Interviewer: What is the target?

Designer: A CinA C-terminal domain-containing protein from Pseudomonadota, possibly just one domain of it. The binder is a nanobody.

Interviewer: The target sequence is MPAKRPLNQVELLLQCCRELGIKLRTAESCTAGAVAARLASVSGASDVLDRGWITYSNQAKTDELDVPEALLLAHGAVSETVVRAMAEGAAKQQKNTCCIAISGIAGPNGGTDDKPVGTVWMAVCFSDVKVLRSKKFLFQGSRDAIQIQAVDMAVNFLLEIIQT

The starting nanobody is QVQLVESGGGLVQAGGSLRLSCAASGSISGVIVTGWYRQAPGKERELVAAITADGVGTYADSVKGRFTISRDNAKNTVYLQMNSLKPEDTAVYYCNFVLTEVGGGRRILTQYWGKGTPVTVSS

Predicted starting complex, target first:
């Protein structure tokens, strides 16, 4: 009899969320909805994936996620303070809800010495356990490669938070 | 609870100067950034300047070189020095404090707004 294949990371994430009664939300800038699409590609995702925002502009971050304009001006969109504000704005203190926010520089343009191309900040807000964590990554390669790595790491970061 | 009170607005001739103050009343900690916004009649509110907790000021292009934001941590007060004023600077000016408050074991982002101080620049 053929062996049952192991779950990939998305399948495992969705299974964990389903077992725990957790809904997922995404707030995406540089990945432009690719995290939500990755989650939705797995059958049964509708049990877990609640909603997502694509806040590609700074105005969208303010309008949709209540990110203060002063934070955007002072720290820039690709920063710990802004990505944490995005995650909190997306979570809206909703029970049983975990949100990941992503802001970064996919390139090929837009990098600086302090924030080179490939710089990506992520934050996860999990309202039930009152968790707000953030991580900075520096991904390599083309725009597409950076976006793919960011999507992969977003799934891993969510899984890390949900399993602990 | 925090209340913000702006002062220093008024009527001034073009080319003149004003200094706005915004004082926070009550217990305040965890300030990340403070900012000045303005709203002219019939227009949407716009950010003018922001200053980080470490004292780094950043400005909208329309006011760079003319306006200076500063803060006095001991008084929980932020200032906007407005020089070389133009008629297009006429607006109600609002201060904004963005801070992190600890609630239930996590940090929560909270904003406070002043009620505004009018500035009129006559030609």
């Amino acid at each position: 009899m053929p062996a049952k294949r192991p779950l990939n990371q998305v399948e495992l994430l969705l299974q964990c969320c389903r077992e725990l009664g957790i809904k997922l939300r995404t707030a995406e800038s540089c990945t432009a909805g690719a995290v939500a699409a990755r989650l939705a590609s797995v059958s049964g995702a509708s049990d877990v994936l609640d909603r997502g925002w694509i806040t590609y502009s700074n105005q969208a971050k303010t309008d949709e996620l209540d990110v203060p304009e002063a934070l955007l001006l002072a720290h820039g969109a690709v920063s710990e303070t802004v990505v944490r504000a995005m995650a909190e704005g997306a979570a809206k203190q909703q029970k049983n809800t975990c949100c990941i926010a992503i802001s970064g520089i996919a390139g090929p343009n837009g990098g600086t010495d302090d924030k080179p191309v490939g710089t990506v900040w992520m934050a996860v807000c999990f309202s039930d356990v009152k968790v707000l964590r953030s991580k900075k990554f520096l991904f390599q390669g083309s725009r597409d490669a950076i976006q793919i790595q960011a999507v992969d790491m977003a799934v891993n970061f969510l899984l890390e938070i949900i399993q602990t | 609870q925090v209340q913000l009170v702006e002062s220093g607005g008024g009527l001034v001739q073009a080319g003149g100067s004003l200094r706005l103050s915004c004082a926070a009343s009550g217990s305040i900690s965890g300030v990340i950034v403070t900012g000045w916004y303005r709203q002219a009649p019939g227009k949407e509110r716009e950010l003018v300047a922001a200053i980080t907790a470490d004292g780094v000021g950043t400005y909208a292009d329309s006011v760079k070189g003319r306006f200076t934001i500063s803060r006095d941590n001991a008084k929980n007060t932020v200032y906007l020095q407005m020089n070389s004023l133009k008629p297009e600077d006429t607006a109600v000016y609002y201060c904004n404090f963005v801070l992190t408050e600890v609630g239930g074991g996590r940090r929560i982002l909270t904003q406070y707004w002043g009620k505004g101080t009018p500035v009129t620049v006559s030609s």

Where do they meet?

Designer: Mainly along target residues Pro68 to His75, a largely helical stretch, with Glu88 and Lys130 also involved. Numbering runs sequentially along each chain, without an antibody scheme. All structures and outcomes here are computed, not measured.

Interviewer: We begin with T58N+Y59I in the binder's CDR2. Thr58 rests against target Leu73, which Tyr59 only grazes. Does the pair improve affinity?

Designer: Yes, predicted affinity is better, and this becomes the current lead. Asn58 touches both Leu73 and target Ala74, while Ile59 still only grazes Leu73. The wider contact may help, but this round cannot separate the swaps.

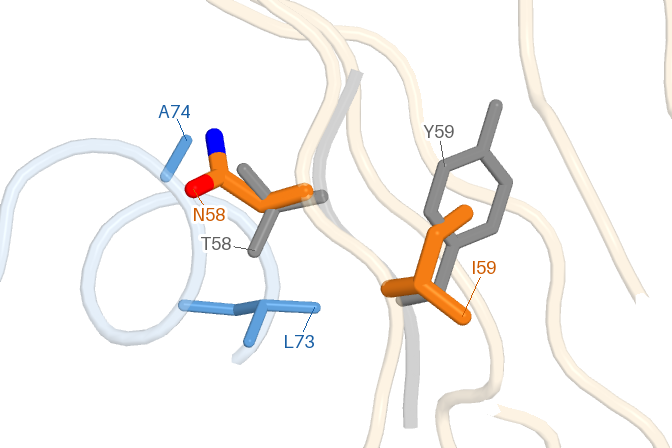
T58N+Y59I beside target Leu73 and Ala74, with old side chains gray, new ones orange and target residues blue. In every panel, a dashed line is a polar contact in that particular model; some don't hold up in repeat predictions, and the text doesn't count them.

Interviewer: Next is T52Y+N58M. Binder Thr52 touches target His75, and Asn58 touches Leu73 and Ala74. How does it rank against the current lead?

Designer: Far below in predicted binding, with no reliable placement on the target. Both side chains grow and may crowd the helix, though either could be responsible.

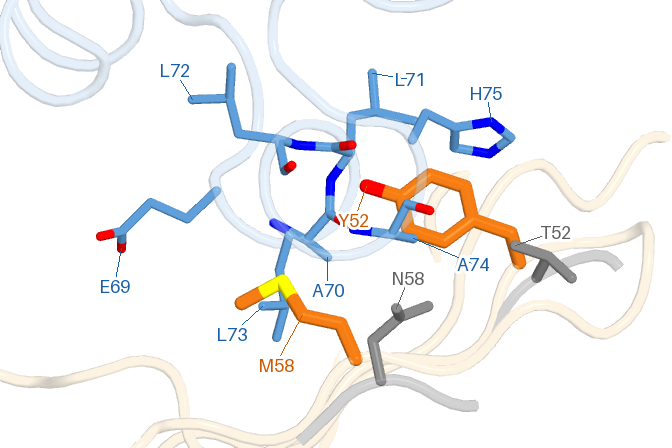
T52Y+N58M laid onto the earlier pose, with target residues Glu69 to His75.

Interviewer: In CDR3, Ile108 brushes target Glu88. Does I108R help or spoil binding?

Designer: Neither, by the prediction, so Ile108 stays. The arginine only skims target Glu88 and Gln93 and forms no salt bridge, which may be why its charge adds nothing.

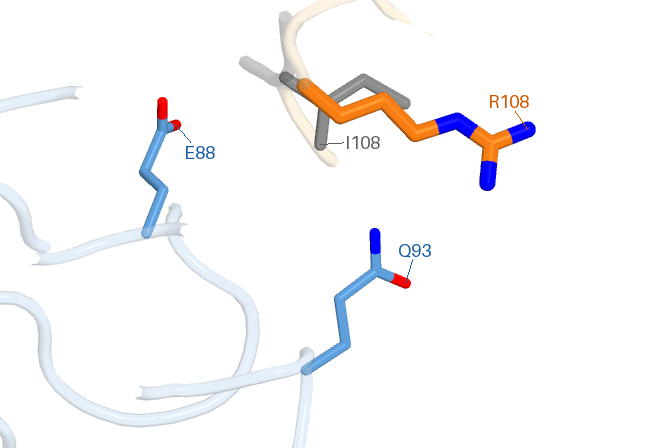
I108R with target Glu88 and Gln93.

Interviewer: Val33 in CDR1 sits against target Ala70 and Leu71. Should V33A keep, gain or lose binding?

Designer: It is expected to gain, and the swap is carried forward. Ala33 touches only Leu71, but binder Ile32 gains a backbone hydrogen bond to target His75, and binder Ala50 and Thr52 now reach Ala74. Trimming the side chain probably lets the helix settle closer.

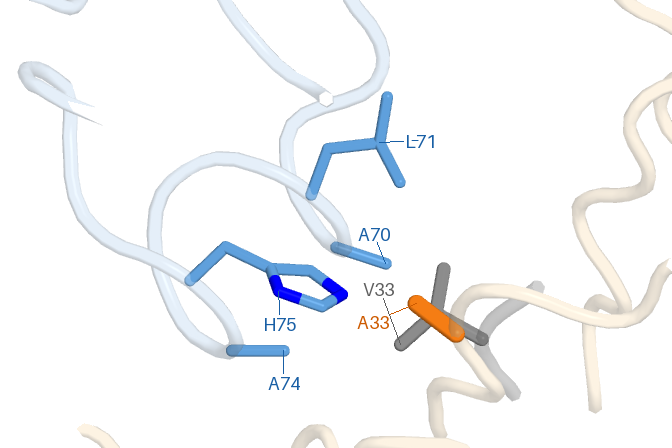
V33A with target Ala70, Leu71, Ala74 and His75.

Interviewer: Ala50 in CDR2 lies against target Ala70, Leu73 and Ala74. Does A50R give better affinity?

Designer: No, predicted affinity is far poorer, and no convincing complex emerges. A snug nonpolar patch that suits a methyl group probably cannot accommodate a long, charged side chain.

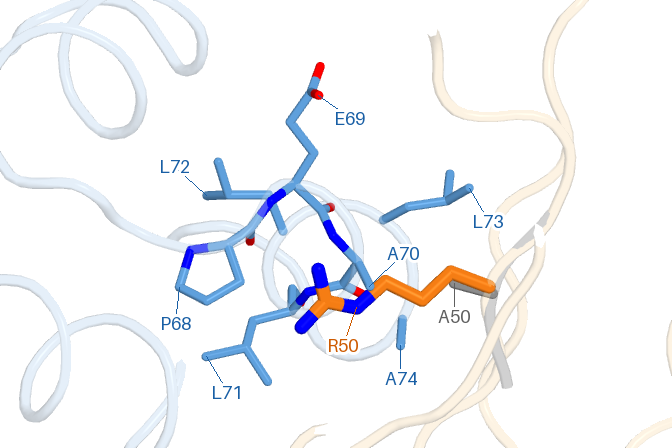
A50R laid onto the earlier pose, with target residues Pro68 to Ala74.

Interviewer: Gly104 in CDR3 has no lasting contact with the target. Where does G104H rank?

Designer: About level with the current lead in predicted binding, and it is not adopted. The histidine finds no steady partner either, so this position seems to lie outside the interface.

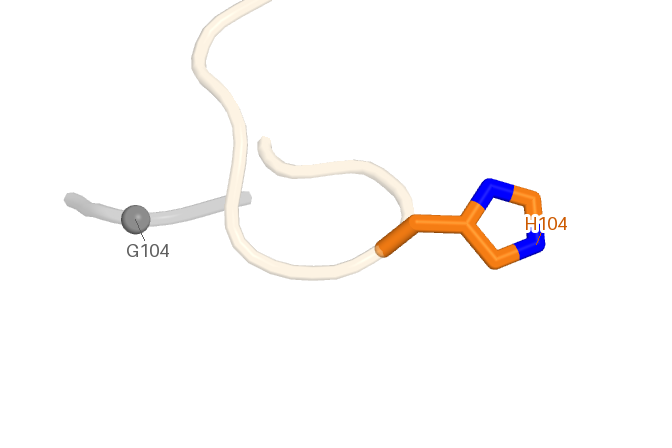
G104H with the old binder laid onto the new pose and no target residue close enough to draw.

Interviewer: Now A33D+Q111W. Ala33 touches target Leu71, and Gln111 in CDR3 leans on target Pro68. Does the pair help or harm?

Designer: It harms predicted binding badly and leaves the pose uncertain. Aspartate may bury a charge beside a leucine, and tryptophan may be too bulky against the proline. Their effects cannot be told apart here.

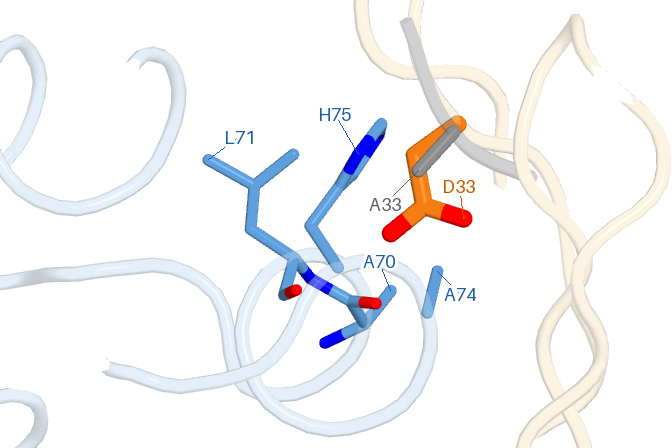
A33D from the paired swap, laid onto the earlier pose, with target Ala70, Leu71, Ala74 and His75.

Interviewer: Take A33R alone, again replacing the alanine against Leu71. Is binding kept, gained or lost?

Designer: A large loss is expected, with no dependable pose. Since shrinking valine helped here, arginine probably needs more room than there is, and its charge suits the nonpolar surroundings poorly.

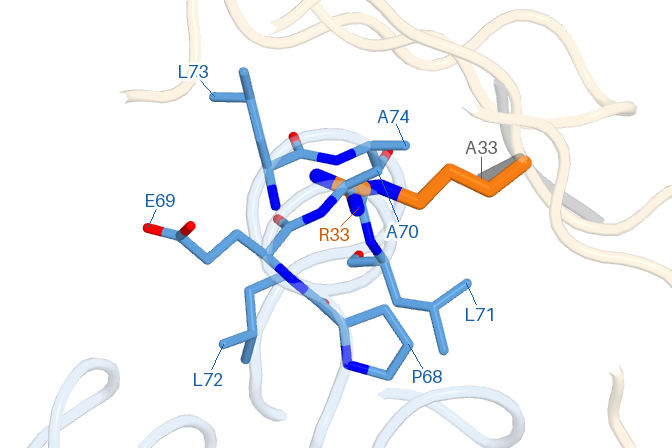
A33R laid onto the earlier pose, with target residues Pro68 to Ala74.

Interviewer: Binder Thr52 now touches both Ala74 and His75. Does T52H improve affinity?

Designer: No, the modelled affinity is far poorer. His52 still meets target His75 but loses Ala74. A ring may fit this end of the helix less well than compact threonine, which would also agree with the earlier pair containing Tyr52.

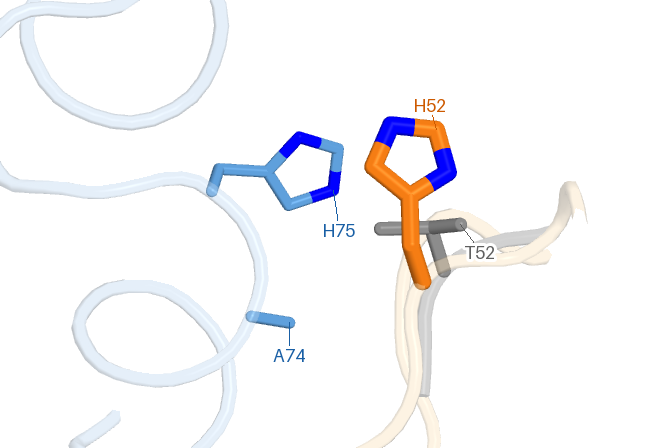
T52H with target Ala74 and His75.

Interviewer: Back to Ala50, against Ala70, Leu73 and Ala74. How does A50Y rank?

Designer: Far below the current lead in predicted binding, and it cannot be placed with confidence. Tyrosine is uncharged yet fares badly just as arginine does, so size is the likely shared problem.

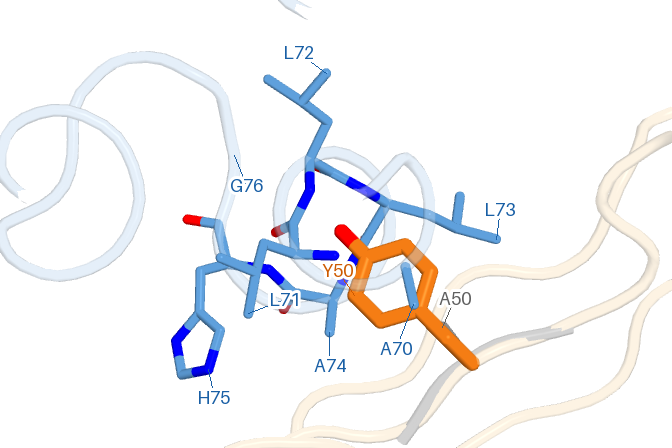
A50Y laid onto the earlier pose, with target residues Ala70 to Gly76.

Interviewer: Q111R changes only the glutamine resting on target Pro68. Does it improve or spoil binding?

Designer: It is predicted to spoil it severely, and no clear pose results. Arginine and the earlier tryptophan are both larger than glutamine, so space may be limited, though the contacts do not settle the cause.

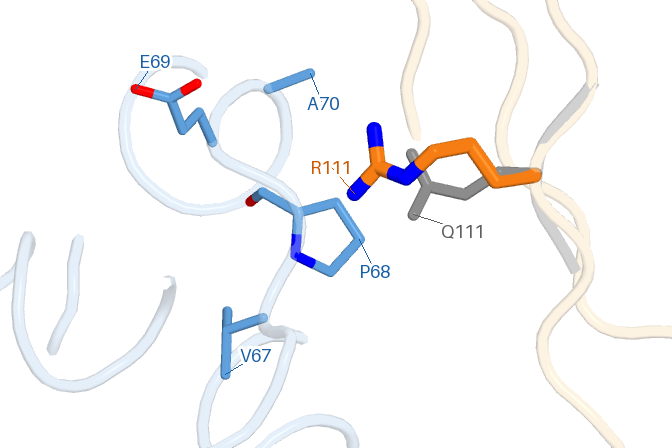
Q111R laid onto the earlier pose, with target Val67, Pro68, Glu69 and Ala70.

Interviewer: And A33K, at the alanine beside target Leu71? Keep, gain or lose?

Designer: Lose, heavily, according to the prediction, again without a trustworthy pose. Every charged residue tried here is also larger than alanine, so bulk, charge or both could be at fault.

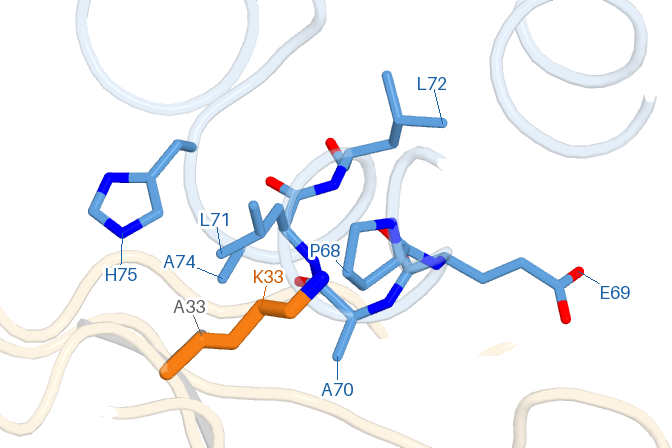
A33K laid onto the earlier pose, with target Pro68 to Leu72, Ala74 and His75.

Interviewer: I59Y restores the original tyrosine where Ile59 grazes target Leu73. Is affinity better?

Designer: No, predicted affinity is about equal, and Ile59 stays. Tyrosine makes the same glancing contact. That suggests Asn58 supplied the first round's gain, although this comparison is made with Ala33 already present.

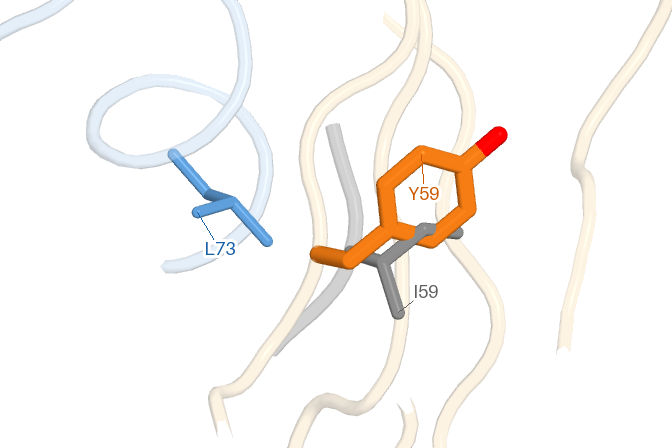
I59Y with target Leu73.

Interviewer: I108R comes up again. In the current lead, Ile108 rests against target Glu88 and Leu132, with a backbone hydrogen bond to Glu88. How does the swap rank?

Designer: Above the current lead in predicted binding, so it is kept. Arg108 forms a salt bridge with target Asp128, and binder Leu109 gains contact with Leu71. Only V33A distinguishes this background from the earlier attempt, so it may have shifted the fit enough to bring the charges together.

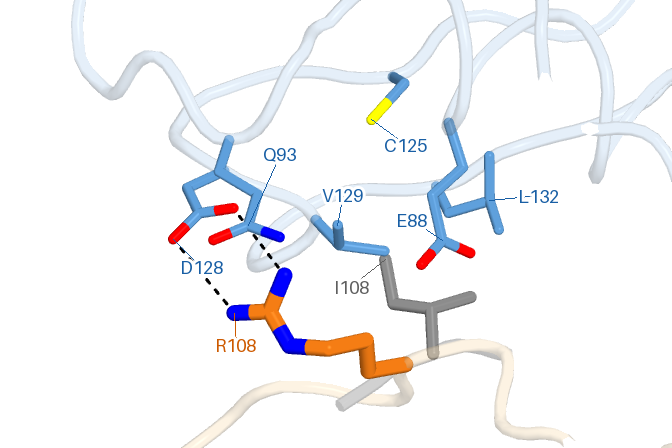
I108R with target Glu88, Gln93, Cys125, Asp128, Val129 and Leu132.

Interviewer: Then N58Y+G105S. Binder Asn58 touches target Leu73, and Gly105 in CDR3 brushes Lys130. Does this help or hurt?

Designer: It hurts predicted binding greatly, with no credible pose, and is dropped. Tyrosine could crowd the helix, or losing glycine could restrict the loop's shape. Neither swap is tested alone.

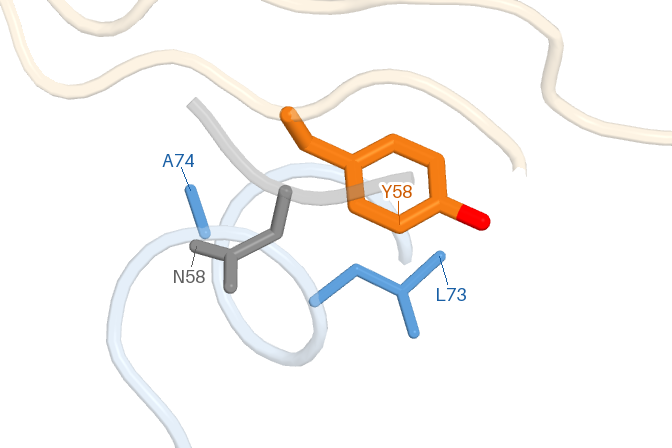
N58Y from the paired swap, with target Leu73 and Ala74.

Interviewer: Which design comes out best overall?

Designer: The one carrying V33A+T58N+Y59I+I108R. Its predicted binding is far better than the starting nanobody's, and its modelled interface is confident. Its sequence is QVQLVESGGGLVQAGGSLRLSCAASGSISGVIATGWYRQAPGKERELVAAITADGVGNIADSVKGRFTISRDNAKNTVYLQMNSLKPEDTAVYYCNFVLTEVGGGRRRLTQYWGKGTPVTVSS

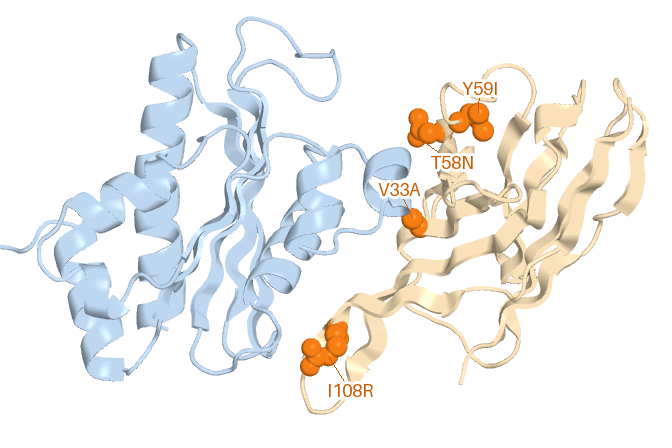
The final complex, with the target pale blue, the binder pale orange and side chains that differ from the start as orange spheres.

Interviewer: So what does this target want from a binder?

Designer: The predictions favor a close, largely nonpolar fit around target Pro68 to His75. Binder Ile32, Val98 and Leu109 cover Leu71, while Val98, Leu109 and Gln111 meet Pro68. In the framework, Leu47 lies against Glu69, Ala70 and Leu73, and Tyr37 hydrogen bonds to the backbone of Ala70. Backbone hydrogen bonds also join binder Ile32 to His75 and Leu109 to Glu88. Apart from Gln111, these positions were never varied, so their importance is inferred from contacts.

Facing the helix, the predictions favor compact binder side chains: alanine at 33 and 50, threonine at 52 and probably asparagine at 58. Positive charge suits CDR3 where it can reach target Asp128, as Arg106 and Arg108 do, although Arg106 also lies near the like charges of target Lys95 and Lys130. Binder positions 59 and 104 tolerate the swaps tried.

What the predictions argue against is bulk or charge at 33 and 50, rings at 52 and arginine at 111. Larger residues at 58 are suspect too, but that evidence comes only from paired swaps.